A protein surface crowded with arginine and lysine poses an awkward chemical problem. These side chains are long, flexible and positively charged, and they are comfortable in water, so a binder has to offer them something in exchange while also covering the nonpolar patches between them. The site here, on a toxin from Limosilactobacillus reuteri, was of that kind, and the binder was a nanobody. All structures and binding outcomes below came from computation, and none was measured.

Target sequence: MGDGDILLNPSVSNTKMYETLQEEIAHYDTTVGDIVTEDTIDSRKQEHRARSLAMTRAVSLDKLIYCHNHGLWELDEIADYCNVDVEYLTDAINNYRVKRGLTFAYKGYRFDLRKNVKIEKI

Starting nanobody: EVQLQASGGGLVQPGGSLRLSCAASGIISSFELMSWYRQAPGKQREVVATILRDGYTIYQDSVEGRFTISRDMAKNTVYLQMNSLKPEDTAVYFCNAWRPSSGFPSYWGQGTQVTVSS

The two are predicted to dock like this:
């Protein structure tokens, strides 16, 4: 038995599976790509690149634009839409701050990450 | 209030080197991110290098291997060592410090011009 939802909340379980799958795919992609390009990277840099790619896929800028346009403005609402927990979402936003900077443009929108995720159509 | 003072820009030939400095009036270890941005004429400002609080460094692909971000905690200063400079590196360079804050999370230094002429 299970016992009702005692193994896992289906939403939580699906969220964790999605996060785990994206991490594994990103790790595979970055490892294979590095081998093909003959890029030499220490293990810490390789793990950072894999996690960065996973977070970018799980919390894509397209999903953030969708949330903005559909009234999903709170972190928990955005996290639910992206099928990640709030901690993962926070990490993904930090990843964008590092990779893209505190402010940037994407698909006709201006992202301002200085505080939270602020999006404005240009 | 934290003030950032960037310096070290100039005119160099392709293949040359420059070292940019960003002196902070506050404790730099209090920031989560310290970064160098650049803005070329007609282009948007872009991040080129970041150092995290724990010392981890991240670079834009086009500068990795040529640029090195570092810091000196005793001098409260962040550096950008730029080697093998190319004409495409010509831009105004800005330093930035960021930490989470409900008030004022981000501080910018004034820009310093880097010109790489052929």
């Amino acid at each position: 038995m299970g016992d009702g939802d005692i193994l896992l909340n289906p939403s939580v379980s699906n969220t964790k599976m999605y996060e785990t799958l994206q991490e594994e795919i990103a790790h595979y992609d970055t490892t294979v790509g590095d081998i093909v390009t003959e890029d030499t990277i220490d293990s810490r840099k390789q793990e950072h690149r894999a996690r960065s790619l996973a977070m970018t896929r799980a919390v894509s800028l397209d999903k953030l634009i969708y949330c903005h346009n559909h009234g999903l403005w709170e972190l928990d609402e955005i996290a639910d839409y992206c099928n990640v927990d709030v901690e993962y979402l926070t990490d993904a936003i930090n990843n964008y701050r590092v990779k893209r900077g505190l402010t940037f443009a994407y698909k006709g929108y201006r992202f301002d990450l200085r505080k939270n995720v602020k999006i404005e159509k240009i | 209030e934290v003030q950032l003072q960037a310096s070290g820009g100039g005119l160099v030939q392709p293949g040359g080197s420059l070292r940019l400095s960003c002196a902070a009036s506050g404790i730099i270890s209090s920031f989560e991110l310290m970064s160098w941005y650049r803005q070329a004429p007609g282009k948007q400002r872009e991040v080129v290098a970041t150092i995290l609080r724990d010392g981890y460094t991240i670079y834009q692909d086009s500068v990795e291997g040529r640029f090195t971000i570092s810091r000196d905690m005793a001098k409260n200063t962040v550096y950008l060592q730029m080697n093998s400079l190319k004409p495409e590196d010509t831009a105004v360079y800005f330093c930035n410090a960021w930490r989470p804050s409900s008030g004022f999370p981000s501080y910018w230094g004034q820009g310093t011009q880097v010109t790489v002429s052929s």

Residues are numbered sequentially along each chain, not by an antibody scheme. At the start, the nanobody's CDR2 lay against the target's helical H48 and V98, and CDR1 against R97 and V98. CDR3 reached the target's R97 and loop residues L102, R114 and K115, with the framework adding further contacts. Each step was compared with the parent sequence, meaning the best design up to that point.

## Step 1: S106D

The binder's S106, in CDR3, packed against the target's R114. Changing it to aspartate was predicted to strengthen binding. D106 formed a salt bridge with R114 and also touched the target's L102, while the binder's Q44 gained a hydrogen bond to the backbone of target A105. Pairing a carboxylate with the arginine probably helped, and S106D entered the parent sequence.

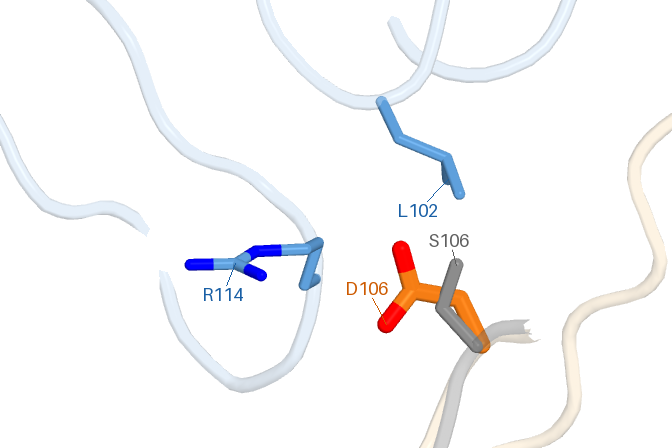
S106D beside target L102 and R114, with the old side chain in gray, the new one in orange and target residues in blue. Throughout, dashed lines are the polar contacts of just the one model drawn; the description keeps to bonds found in a majority of the models.

## Step 2: Y56D/P100R

In the parent sequence, Y56 of CDR2 rested on the target's I25 and H48, while P100 of CDR3 had no lasting contact. The double change was predicted to bind far worse, and the variant could not be placed reliably on the target. Losing the aromatic ring or bringing an arginine to a positive surface could each have been responsible.

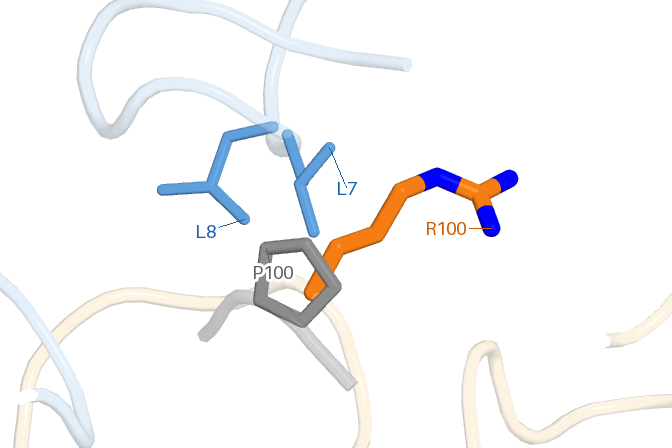
P100R overlaid on the earlier pose, with target L7 and L8.

## Step 3: S102K/G103F

The CDR3 residues S102 and G103 both hydrogen-bonded through their backbones to the target's K115. With these changes, predicted affinity was much lower, and no dependable complex emerged. A lysine next to K115 may have been repelled, or the phenyl ring may have crowded the loop.

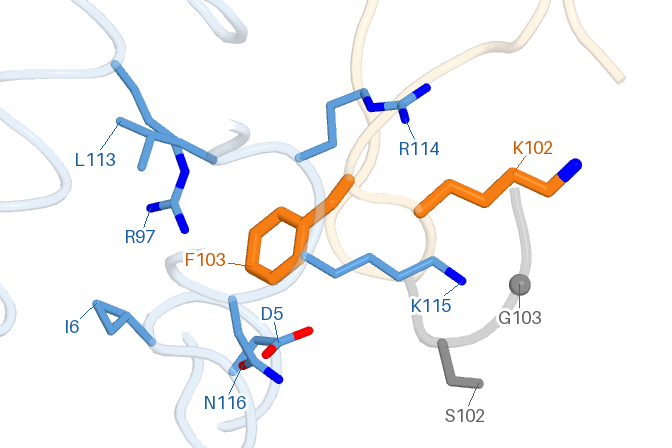
S102K/G103F overlaid on the earlier pose, with target residues including R97, R114 and K115.

## Step 4: Y56N/Y59F

This step changed two CDR2 tyrosines: Y56, which lay on target I25 and H48, and Y59, which had no regular partner. It was predicted to impair binding severely, leaving the pose uncertain. Asparagine offers little of a ring's flat packing surface, which made position 56 the likelier cause, though Y59F was not tested alone.

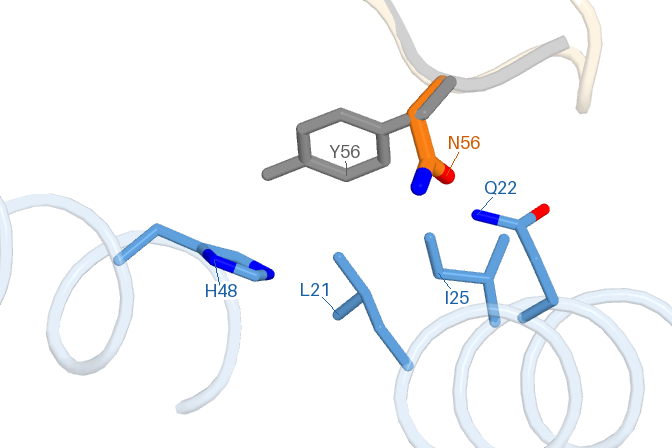
Y56N overlaid on the earlier pose, with target L21, Q22, I25 and H48.

## Step 5: Y56T/W98F

Here the binder's Y56, against target I25 and H48, was changed along with W98 in CDR3. The tryptophan packed on the target's R97 and L102 and hydrogen-bonded to the backbone of R114. The variant was predicted to bind far worse and had no trustworthy pose. Both replacements were smaller, and phenylalanine lacks the indole NH, so either could have loosened the interface.

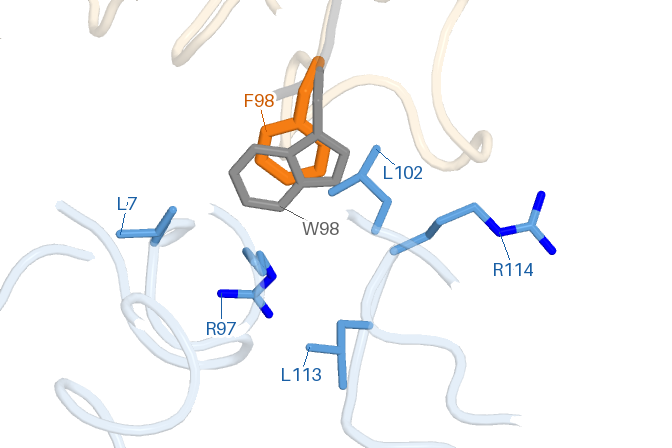
W98F overlaid on the earlier pose, with target L7, R97, L102, L113 and R114.

## Step 6: G103S/D106N

The binder's G103 made a backbone hydrogen bond to target K115, and D106 touched L102 and paired with R114. Changing both was predicted to weaken binding greatly, with no convincing placement on the target. Asparagine keeps roughly the shape of aspartate without its charge, so the loss of the salt bridge was a plausible cause, though it was not isolated.

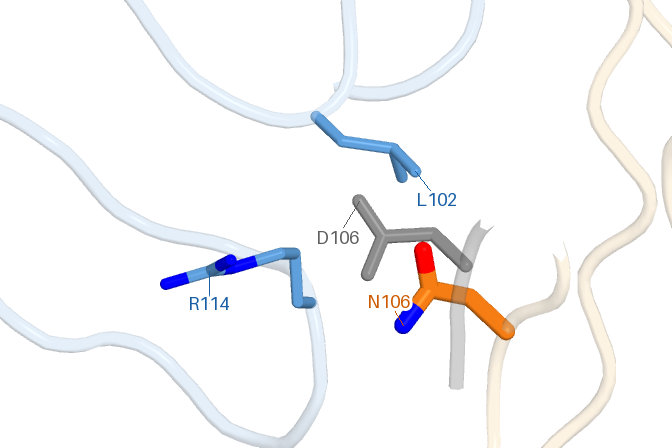
D106N with target L102 and R114.

## Step 7: P100R/D106G

In CDR3, P100 had no steady partner, whereas D106 lay against target L102 and formed the salt bridge with R114. Predicted affinity was far lower for this pair, and the pose was unresolved. Together the changes made the loop more positive and probably floppier, a poor match for a basic site.

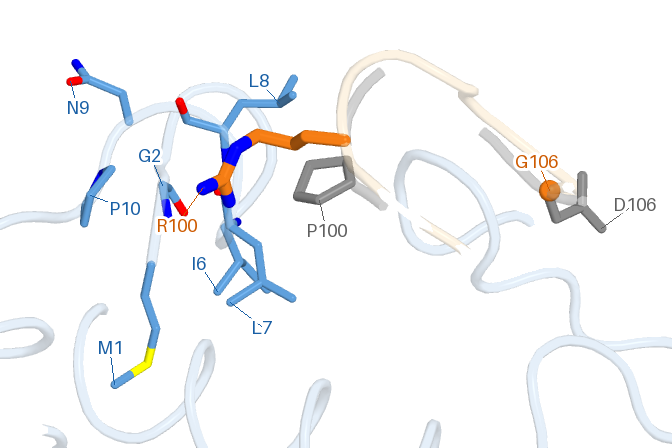
P100R/D106G overlaid on the earlier pose, with target residues including I6, L7 and L8.

## Step 8: F104Y

F104, in the binder's CDR3, made no consistent contact with the target. Adding a hydroxyl was predicted to leave binding about the same. The tyrosine found no partner either, which probably explained the indifference, and the parent sequence kept its phenylalanine.

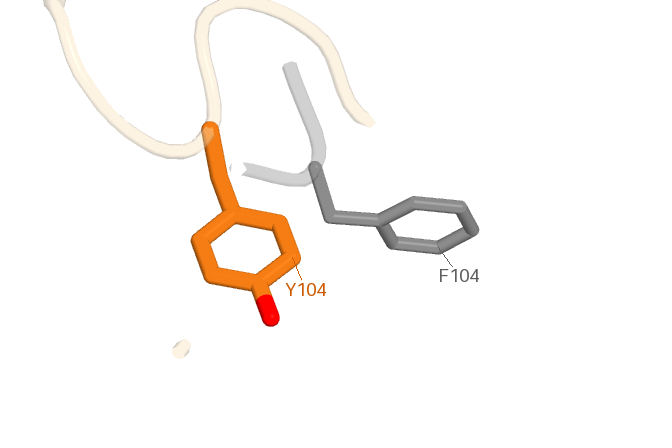
F104Y, with no target residue close enough to be drawn.

## Step 9: L52I

L52, in CDR2, had no persistent contact with the target. The isoleucine variant was predicted to bind better. I52 made no steady contact of its own, but the binder's nearby T50 now packed on target V98. The effect therefore seemed indirect, perhaps because the beta-branched side chain adjusted how CDR2 sat. L52I joined S106D in the parent sequence.

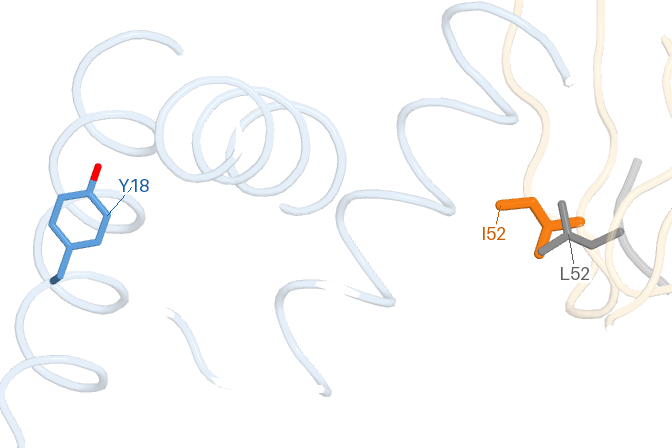
L52I with target Y18.

## Step 10: S101D

S101, in CDR3, only grazed the target's K115. Aspartate here was predicted to impair binding sharply, and the complex could no longer be modelled with confidence. The contacts did not explain this, since an acid near a lysine looks attractive. One possibility was that it disturbed the loop's own conformation.

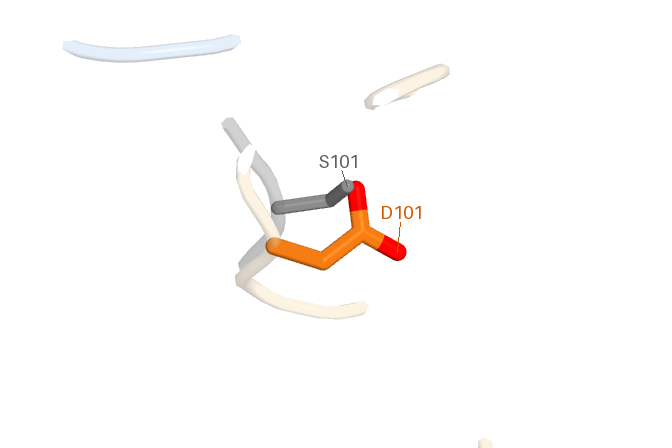
S101D overlaid on the earlier pose, with no target residue near enough to show.

## Step 11: T50V

The binder's T50, in CDR2, packed against target V98. Replacing it with valine was predicted to weaken binding greatly. The nanobody took a different pose, with V50 against the target's A50. Valine is close to threonine in shape but has a methyl in place of the hydroxyl, suggesting that the polar group helped maintain the original arrangement.

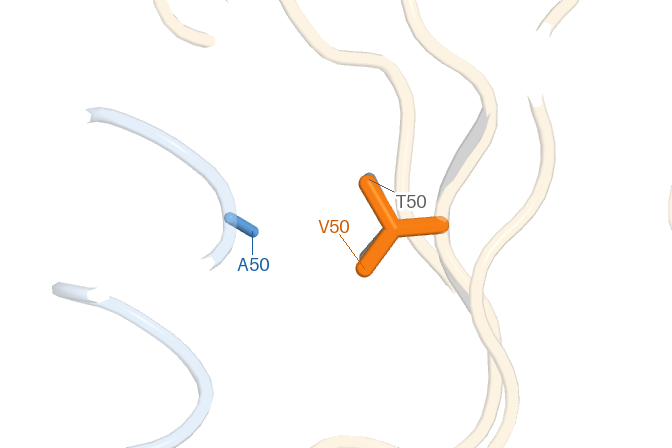
T50V with target A50, the old binder overlaid on the new pose.

## Step 12: S101Y

This step returned to the binder's S101 and its faint contact with target K115. With tyrosine, predicted affinity was essentially unchanged. Y101 had no stable partner, and the binder's S102 lost its backbone hydrogen bond to K115. Since the large ring was tolerated, the trouble with aspartate was probably not one of size. The change was not kept.

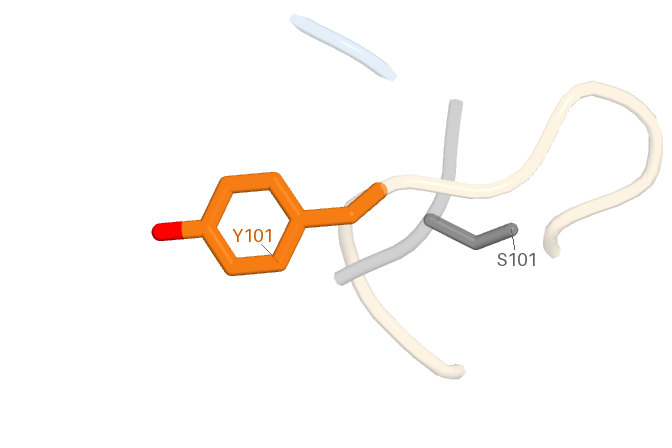
S101Y, with no target residue within drawing range.

## Step 13: I58Y/G103S

I58 in CDR2 packed on the target's V98, and G103 in CDR3 by now only brushed K115. The pair was predicted to improve binding. Y58 kept the V98 contact and added a hydrogen bond to target H48, while S103 remained at the fringe of K115. Tyrosine's combination of a nonpolar ring and a polar tip offered the clearest explanation, although the changes were not tested separately.

Both entered the parent sequence. That serine was acceptable here also pointed toward D106N as the problem in step 6.

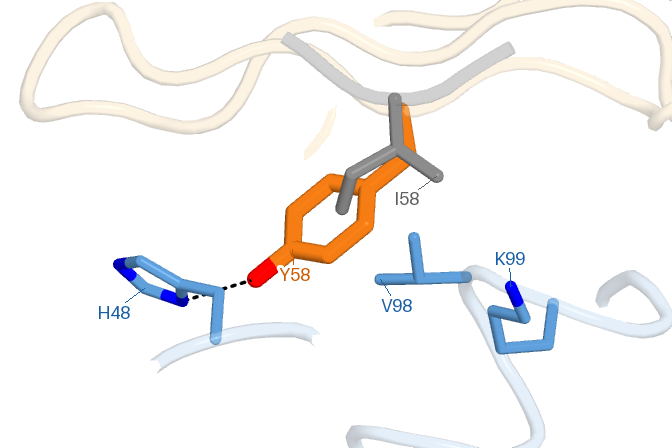
I58Y with target H48, V98 and K99.

## Step 14: N96V

N96, at the base of CDR3, made only glancing contact with target L102. The valine variant was predicted to bind about as well as the parent sequence. V96 was just as marginal, but the pose shifted: the binder's T50 gained a hydrogen bond to the backbone of target V98, while its L33 lost contact with that valine. These effects may have cancelled, and N96 stayed.

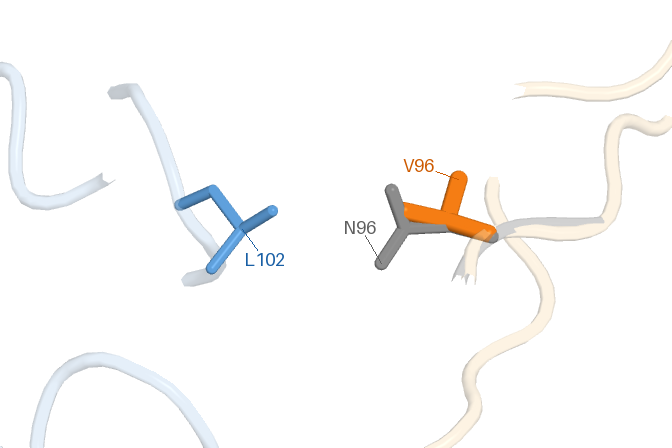
N96V with target L102, the old binder overlaid on the new pose.

## Step 15: F104Y

F104Y was tried on the updated parent sequence, where the phenylalanine still had no regular target contact. Predicted affinity was again about the same. Y104 stayed out of the interface, apparently leaving its hydroxyl nothing to contribute, and was not adopted.

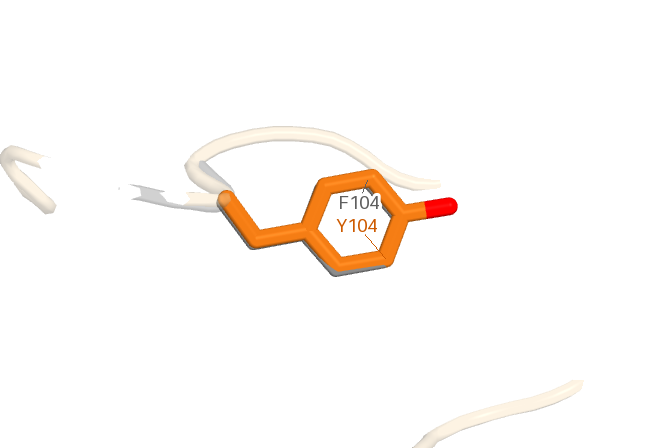
F104Y in the updated design, with no target residue close enough to appear.

## Step 16: S103K/P105A

In CDR3, S103 lightly touched target K115, and P105 packed against both R114 and K115. The double change was predicted to weaken binding. K103 remained peripheral, and A105 held on to R114 but lost K115. Removing the proline ring may have cost packing and rigidity, and the added positive charge may also have been unwelcome.

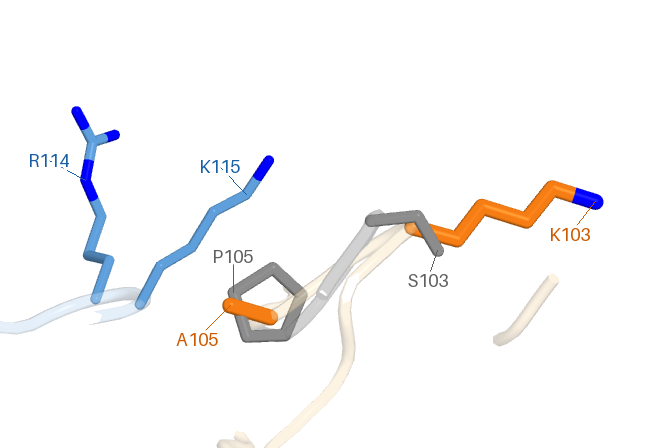
S103K/P105A with target R114 and K115.

## Step 17: Y56K

The binder's Y56 lay against the target's H48. With lysine in its place, the nanobody was predicted to bind far worse. It adopted a different pose in which K56 had no steady contact. This change isolated position 56, and together with the earlier aspartate, asparagine and threonine variants it suggested that the ring's packing mattered.

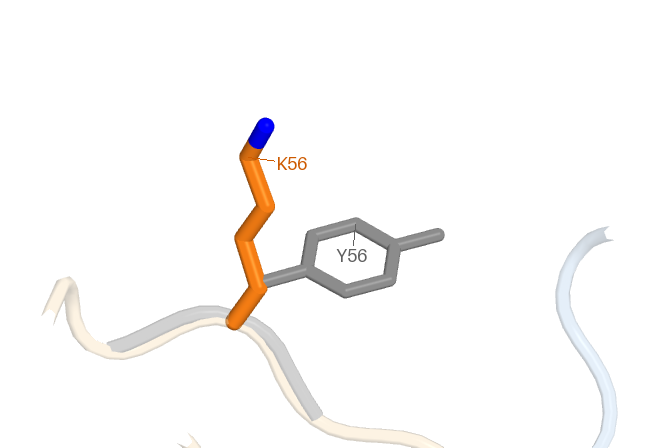
Y56K, the old binder overlaid on the new pose, with no target residue near enough to draw.

## The final design

The best design carried L52I/I58Y/G103S/S106D. It was predicted to bind far better than the starting nanobody, with moderate confidence in the modelled interface.

Final sequence: EVQLQASGGGLVQPGGSLRLSCAASGIISSFELMSWYRQAPGKQREVVATIIRDGYTYYQDSVEGRFTISRDMAKNTVYLQMNSLKPEDTAVYFCNAWRPSSSFPDYWGQGTQVTVSS

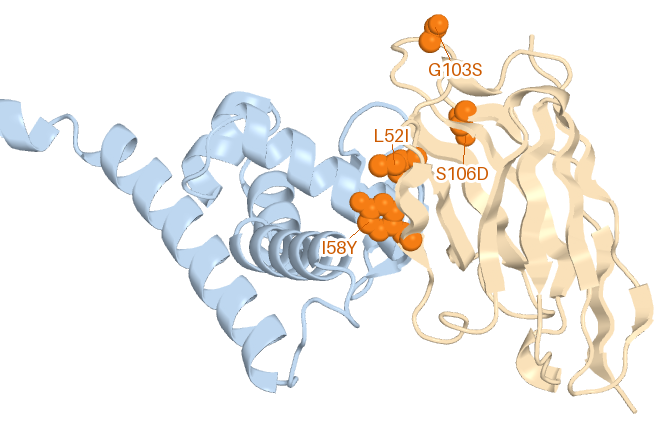
The final complex, with the target in pale blue, the binder in pale orange and side chains that differ from the start as orange spheres.

## What this target wants

On the target's helices, the predictions favored aromatic side chains from CDR2: Y56 lying on H48, and Y58 covering V98 while hydrogen-bonding to H48. Behind them, they preferred isoleucine to leucine at binder position 52 and threonine to valine at 50.

At the target's loops, they favored aspartate at binder position 106. It still packed on target L102 and R114 in the final model, although the salt bridge seen earlier was no longer evident. W98 and P105 supplied further packing there, and the backbone of S102 bonded to target K115, but these three were only changed in pairs, so their individual worth remained uncertain. Other binder contacts were never varied: L33 on target R97 and V98, Y37 and V47 around target G101, and E64 paired with K45.

The predictions argued against giving up the ring at binder position 56 or the acid at 106. Every variant that added lysine or arginine was also predicted to bind worse, though usually with a second change present. Yet negative charge was no general remedy, as S101D showed. What the predictions favored was an acid placed beside the target's R114, together with aromatic packing around its H48 and V98.